The target was an acetyltransferase of the GNAT family from Pseudomonadota, possibly a single domain of the full protein. Its binding site lay along an exposed helix and extended onto neighboring strands and loops. Every structure and every effect on binding described here was predicted by computation, and none was measured.

Target sequence: MESLERTFTLSEMSETPDFIPTIAHRIWQTWWRDKGVLQDEIEVKVRAALCPEAVPTAFVAHRDGTYLGSALLIESDFAARPQLTPWVAAVWTEEVHRREGIGTALVARMAQLAFENGYSRVYLCASDDNTPFYEKMGWRVLEYHVKQLNVLALDKPASS

Starting binder: MARKTREERRERRIKAILEAAEEQRAYYRENYGEEGVPSEEEYEEYVERVLERFADNWSFRAD

Structure prediction before any mutation:
């Protein structure tokens, strides 16, 4: 069993900046299209999340130059809980590539990065429909239905 | 609740947005030339709009 289960590469978004316009488009199309916000404005927001003084980072999943999905790790994603940090945000996987483990890999990588950067806990928001996906990964619901979203957390494993 | 912490986060966000907007402009200038970037006046208006929208809201969910 020497074959890899993953058939895609995860790269830091800052090291693969040519994907940034695509990432911004998917974020804009999914969450911002009907809000009077332009795609270029979402692109600046994405680039700002990569700023050296911000919590790193963002990752893109790709294969042979093709975008497959992305996720960000950011300081704050939920204004109602300003004291909580950091957050896994903007998790997206191309619909035709779902069930290839891309979303799972991205979320796990963001959590690992948060722990490597000294955080003992990492957060995310999810709809009721998406909450079971994260619970199967070991995330725990801290609060239900805060502005129609659940707040979930993952604790750093006990380490040696 | 410490309002200094919220104000400090906002200031960092503003700085990050300003740097990101300049990086975006530089990227498009490099890849598409001067025709790929806005005029200075358009750029200043764009930056003001982006700051207004995102300096207090880092969420990638609009709702």
């Amino acid at each position: 069993m020497e074959s890899l289960e993953r058939t895609f590469t995860l790269s830091e978004m800052s090291e693969t900046p040519d994907f940034i316009p695509t990432i911004a488009h998917r974020i804009w199309q999914t969450w911002w299209r009907d809000k009077g916000v332009l795609q270029d404005e979402i692109e600046v927001k994405v680039r700002a999340a990569l700023c050296p003084e911000a919590v790193p980072t963002a990752f893109v999943a790709h294969r042979d130059g093709t975008y497959l999905g992305s996720a960000l790790l950011i300081e704050s994603d939920f204004a109602a809980r300003p004291q909580l940090t950091p957050w896994v945000a903007a998790v997206w996987t191309e619909e035709v590539h779902r069930r290839e483990g891309i979303g799972t890999a991205l979320v796990a990588r963001m959590a690992q990065l948060a722990f490597e950067n000294g955080y003992s806990r990492v957060y995310l928001c999810a709809s009721d429909d998406n909450t079971p996906f994260y619970e199967k990964m070991g995330w725990r619901v801290l609060e239900y239905h805060v502005k129609q979203l659940n707040v979930l957390a993952l604790d750093k494993p006990a380490s040696s | 609740m410490a309002r200094k912490t919220r104000e400090e986060r906002r200031e960092r966000r503003i700085k990050a947005i300003l740097e990101a907007a300049e990086e975006q402009r530089a990227y498009y200038r490099e890849n598409y030339g001067e025709e790929g970037v806005p005029s200075e006046e358009e750029y200043e208006e764009y930056v003001e709009r982006v700051l207004e929208r995102f300096a207090d809201n880092w969420s990638f969910r609009a709702d």

The 63-residue binder laid two helices against the target's helix from D40 to A49, while its C-terminal loop reached toward the target's W32, I74 and D77. Each mutant was built from, and compared with, the best design up to that point, called the parent sequence.

The mutant A20M+Y28H+F54Q ranked far lower than the parent sequence. In the binder's first helix, A20 had rested against the target's V44, R47 and A48, and Y28 had hydrogen-bonded to the target's E43. In the second, F54 had lain against the target's W32, E41 and K45. The mutant could not be placed reliably on the target, so crowding by methionine and the loss of the two larger rings remained only possible explanations.

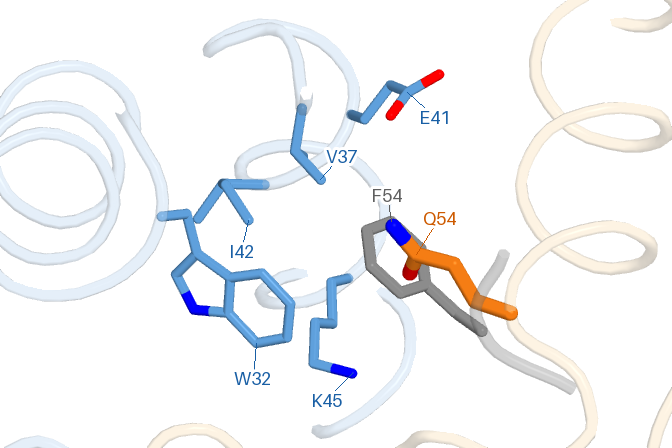
F54Q is shown near the target's W32, E41 and K45, with the old side chain gray, the new one orange and target residues blue. Here and below, any dashes link polar atoms that lie close in one sampled model; a bond that most other predictions lack is treated as absent in the text.

K15R left the ranking essentially unchanged. The lysine, in the first helix, had formed a salt bridge with the target's E53, whereas arginine made no lasting contact. That ion pair apparently contributed little, as is common where water competes for both charges.

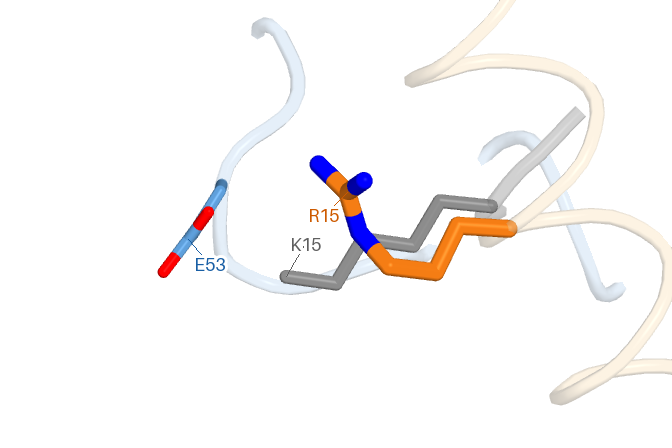
K15R is shown with the target's E53.

For F54Y+S59F+R61I, the predicted effect was strongly negative. Tyrosine 54 retained contact with the target's W32 and K45 but not E41. In the binder's loop, S59 had hydrogen-bonded to both the side chain and the backbone of the target's D77; phenylalanine gave up those bonds and lay against D77, F78 and A79. Isoleucine 61 touched the target's W31, where arginine had touched L149. The new nonpolar contacts may have been poor compensation for the hydrogen bonds, although no mutation was tested separately.

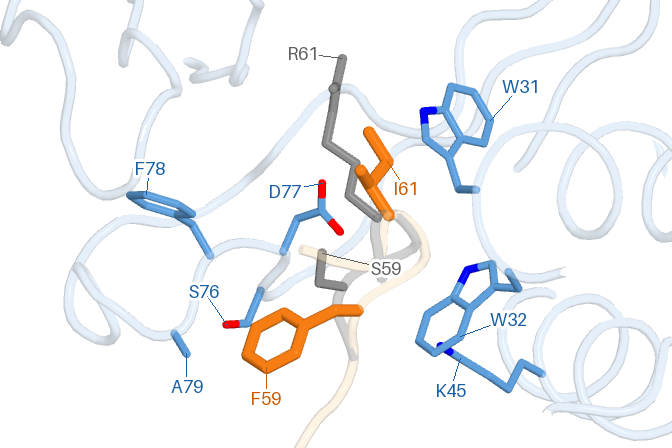
S59F and R61I are shown with the target's W31, D77, F78 and A79.

A16L+Y27E+S59Y also ranked lower. Leucine 16 met the same target residues as alanine had, A48 and C51. Glutamate 27 exchanged a hydrogen bond to the target's D18 for a salt bridge with R47, but brought its negative charge close to E43, and the binder's neighboring Y28 shifted from the target's E43 to D40. Tyrosine 59, like phenylalanine before it, lost the hydrogen bonds to the target's D77. Either the charge repulsion or the missing serine could have contributed.

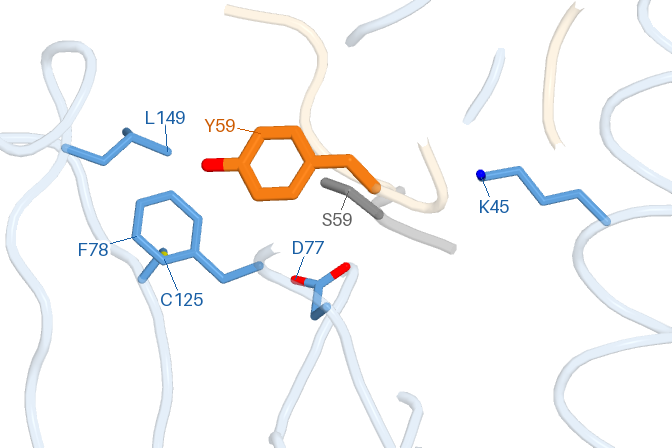
S59Y is shown beside the target's K45, D77 and F78.

The predicted effect of R9L+Y46A+F54D was roughly neutral. Leucine 9 still touched the target's E75 but could not form a salt bridge, and alanine 46 gave up tyrosine's contacts with the target's D40 and V44. Aspartate 54 lost the target's W32 but paired with K45, while the binder's A21 and Q24 made new contacts along the target helix. These gains may have offset the losses. An aromatic ring at position 54 was evidently dispensable in this combination.

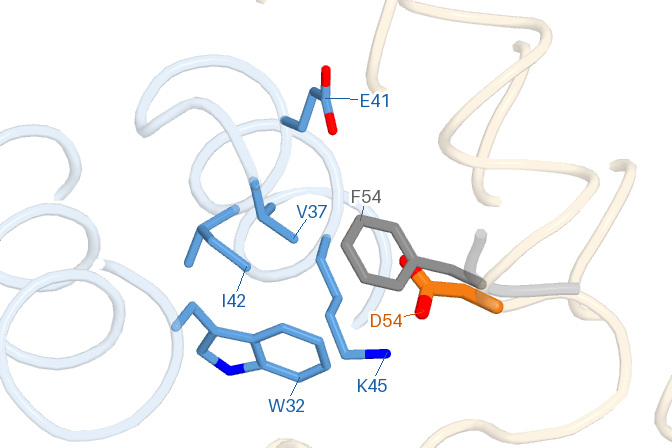
F54D is shown with the target's W32, E41 and K45.

A20G+Y46R+A62F was computed to be favorable and became the parent sequence. In the second helix, Y46 had hydrogen-bonded to the backbone of the target's D40. Arginine instead formed a salt bridge with D40 and lay along E41 and V44, placing a positive charge on an acidic patch. Glycine 20 only grazed the target residues that alanine had rested on, while the binder's A21, Q24 and Y27 gained contacts with the target's V44, E43 and R47, respectively. Phenylalanine 62 offered a larger surface to alanine's former partners, the target's W32 and K35. Any of these changes could have helped, and together they outweighed the loss of a salt bridge between the binder's R53 and the target's E41.

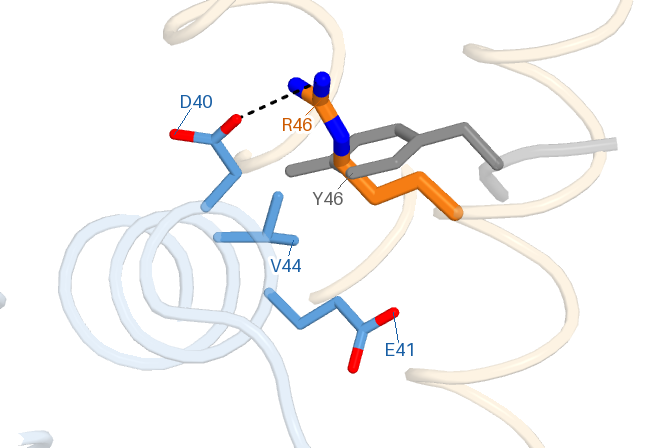
Y46R is shown with the target's D40, E41 and V44.

R12K+W58F+R61K ranked about level with the new parent sequence. Lysine 12 stayed against the target's E53 but lost the salt bridge to E75. Phenylalanine 58 kept a backbone hydrogen bond to the target's K45 and contact with A48, trading I74 and S76 for packing against K45 and A49. Lysine 61 remained on the target's L149 and exchanged W31 for C125. Each mutation preserved charge or aromatic character, which probably explained the tolerance.

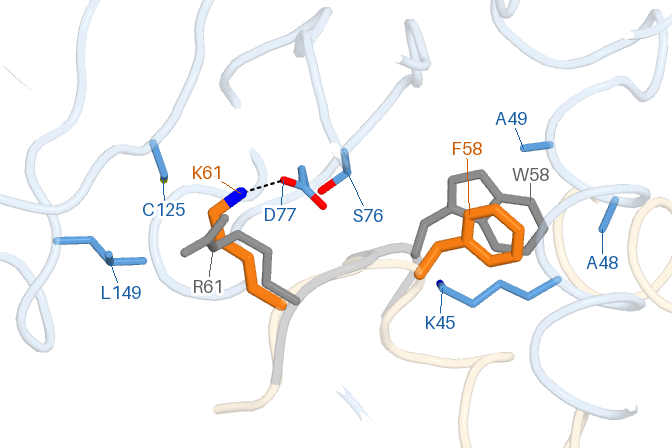
W58F and R61K are shown with the target's K45, A48, A49, C125 and L149.

K15R+R49H+F54M was computed to be strongly unfavorable. Arginine 15 again failed to hold the target's E53, a loss that had been harmless on its own in the earlier parent sequence. In the second helix, R49 had formed a salt bridge with the target's E41 and a hydrogen bond to the backbone of G36; the shorter, largely uncharged histidine retained only a hydrogen bond and packing with E41. Methionine 54 kept the target's W32 and K45 and added V37. Weaker charge pairing at position 49 was a plausible cause, but could not be separated from the loss of the ring at 54.

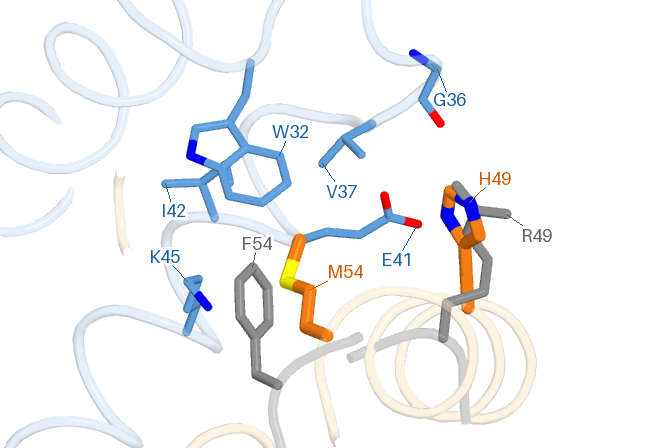
F54M and R49H are shown with the target's W32, G36, E41 and K45.

The mutant R9H+A21I+E23R, altered entirely within the first helix, ranked lower. Histidine 9 lost the salt bridge to the target's E75 and scarcely reached that residue. Isoleucine 21 sat on the target's V44 as alanine had, and arginine 23 touched the target's C51 where glutamate had brushed R47. Because the E75 bridge had also been lost in the neutral mutant containing R9L, the contacts offered no clear explanation.

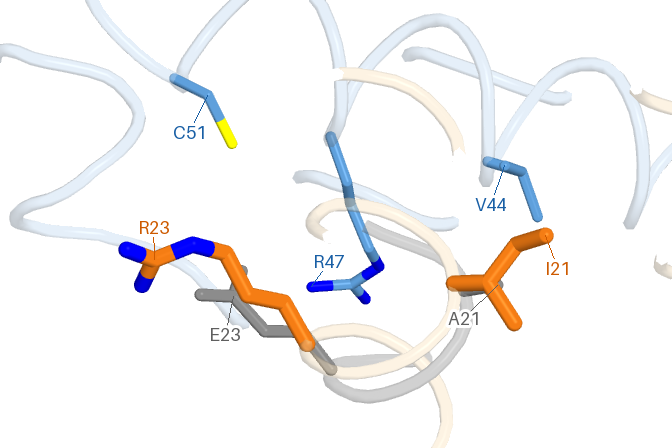
E23R and A21I are shown with the target's V44, R47 and C51.

A16S+A21G+F54L had a large negative predicted effect. The binder's A16 had presented a methyl group to the target's A48 and C51, A21 another to V44, and F54 its ring to W32 and K45. No dependable bound arrangement emerged for the mutant. Serine and glycine both favor helices less than alanine does, so a less stable first helix may have compounded a reduction in nonpolar contact.

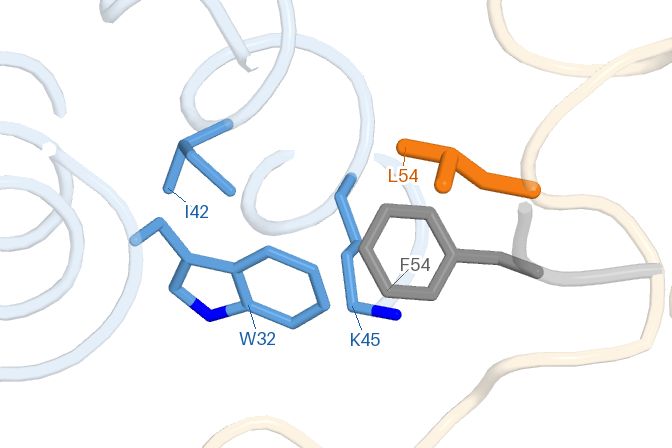
F54L is shown with the target's W32, I42 and K45.

M1V made no appreciable difference to the ranking. Neither residue at the binder's N-terminus engaged the target consistently, and a new contact elsewhere, between the binder's Y27 and the target's D18, brought no evident benefit.

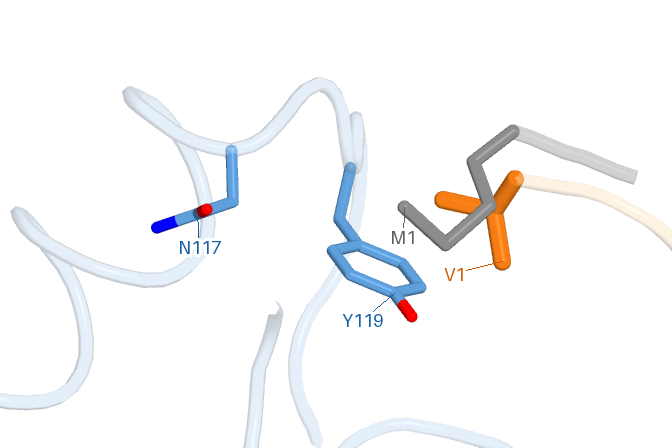
M1V is shown with the target's N117 and Y119.

R3A+V50I+R61A ranked far lower. Alanine 3 lost only a glancing contact with the target's Q83, and isoleucine 50 kept valine's partners, the target's E41 and V44. Alanine 61 still touched the target's W31 but no longer reached L149. Elsewhere in the loop, the binder's W58 lost its backbone hydrogen bond to the target's K45, and F62 left the target's W32. As with the earlier R61I, removing the long basic side chain may have unsettled the loop, though the extra bulk at position 50 could also have mattered.

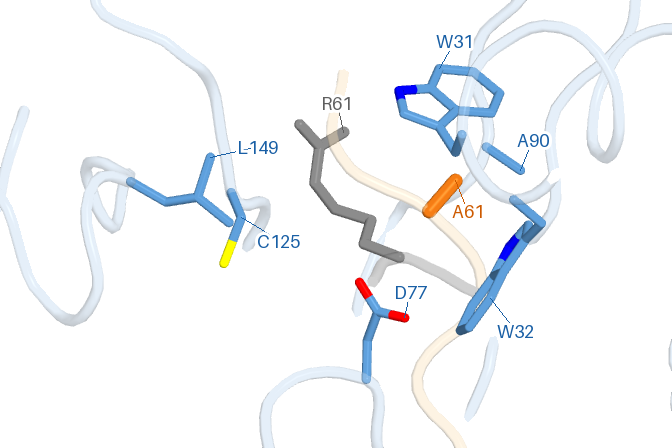
R61A is shown with the target's W31, D77 and L149.

The predicted effect of R3S was positive, and this mutant became the parent sequence. Arginine had only skimmed the target's Q83, and serine made no persistent contact. The gains lay at the other end of the binder, where W58 packed against the target's K45 and R61 left the target's W31 and hydrogen-bonded to the backbone of C125. Serine often stabilizes the beginning of a helix, so an indirect benefit was conceivable, but the local contacts did not explain the improvement.

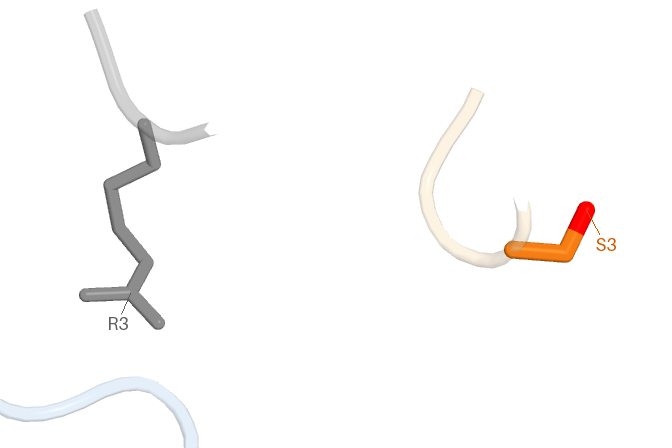
R3S is shown with the old binder laid onto the new pose and no target residue close enough to be drawn.

R61K, tested alone, was computed to be about neutral. Lysine gave up arginine's hydrogen bond and packing with the target's C125, but kept L149, touched W31 and formed a salt bridge with D77. The binder's R9 meanwhile lost its bridge to the target's E75. Position 61 thus seemed to accept either long, basic side chain.

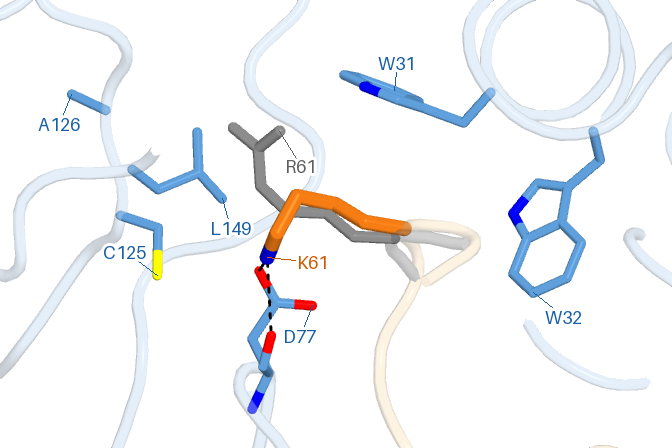
R61K is shown with the target's W31, D77, C125 and L149.

F60P was computed to be unfavorable. The phenylalanine, in the binder's loop, had filled a largely nonpolar pocket lined by the target's I27, K45, V46, A49, L72, I74 and A90, while its backbone hydrogen-bonded to W32 and D77. Proline touched only I74. Its small ring and lack of an amide hydrogen probably left it unable to replace either the burial or the backbone bonding.

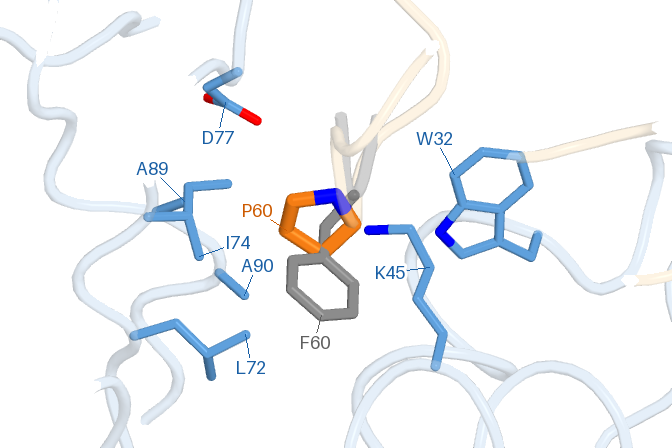
F60P is shown with the target's W32, L72, I74, D77 and A90.

For Y27R, the predicted effect was negative and large. The tyrosine, in the first helix, had hydrogen-bonded to the target's D18 while lying against R47. Arginine formed a salt bridge with D18 but placed its positive charge near R47, and the binder's Y28 again moved from the target's E43 to D40. Both charges tried at position 27 had now gained an ion pair while meeting a like charge, which suggested that this mixed surface was better served by a neutral, polar ring.

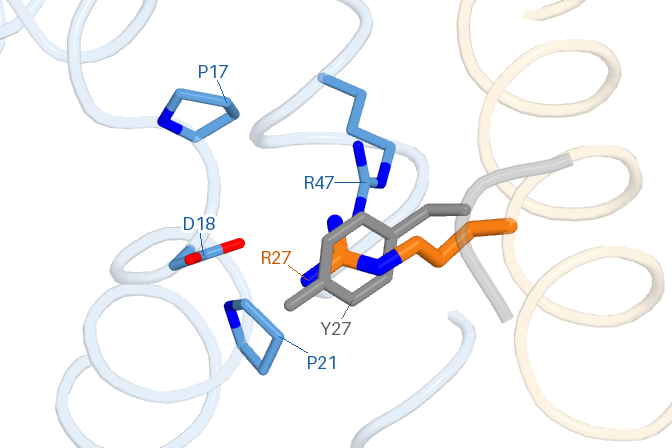
Y27R is shown with the target's P17, D18, P21 and R47.

The best design carried R3S+A20G+Y46R+A62F. It ranked far higher than the starting binder, and its interface was modelled with confidence.

Final binder: MASKTREERRERRIKAILEGAEEQRAYYRENYGEEGVPSEEEYEERVERVLERFADNWSFRFD

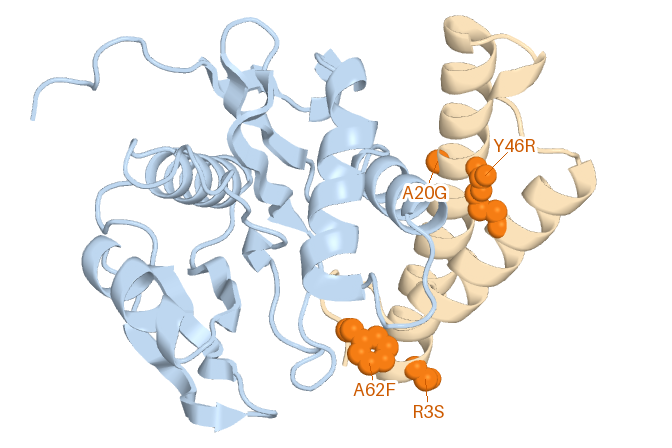
The final complex is shown with the target pale blue, the binder pale orange and the side chains that differ from the start as orange spheres.

Against this target, the predictions favored a binder anchored by phenylalanine at position 60 in the nonpolar pocket and by neutral tyrosine at 27, between the target's D18 and R47. Single mutations to proline at 60 and arginine at 27 were both computed to be unfavorable. In the binder's loop, the better designs kept an aromatic residue at 58, serine at 59 to hydrogen-bond with the target's D77, and arginine or lysine at 61.

The remaining preferences were less certain, since they rested on combined mutations. The predictions favored binder arginines at 46 and 49 facing the target's D40 and E41, small residues at 16, 20 and 21 along the target helix, and tyrosine at 28 on the target's E43. Phenylalanines at 54 and 62 lay against the target's W32, although aspartate at 54 was tolerated in one mutant. The results argued against bulky rings at binder position 59, uncharged aliphatic residues at 61, and any added salt bridge that also brought like charges together.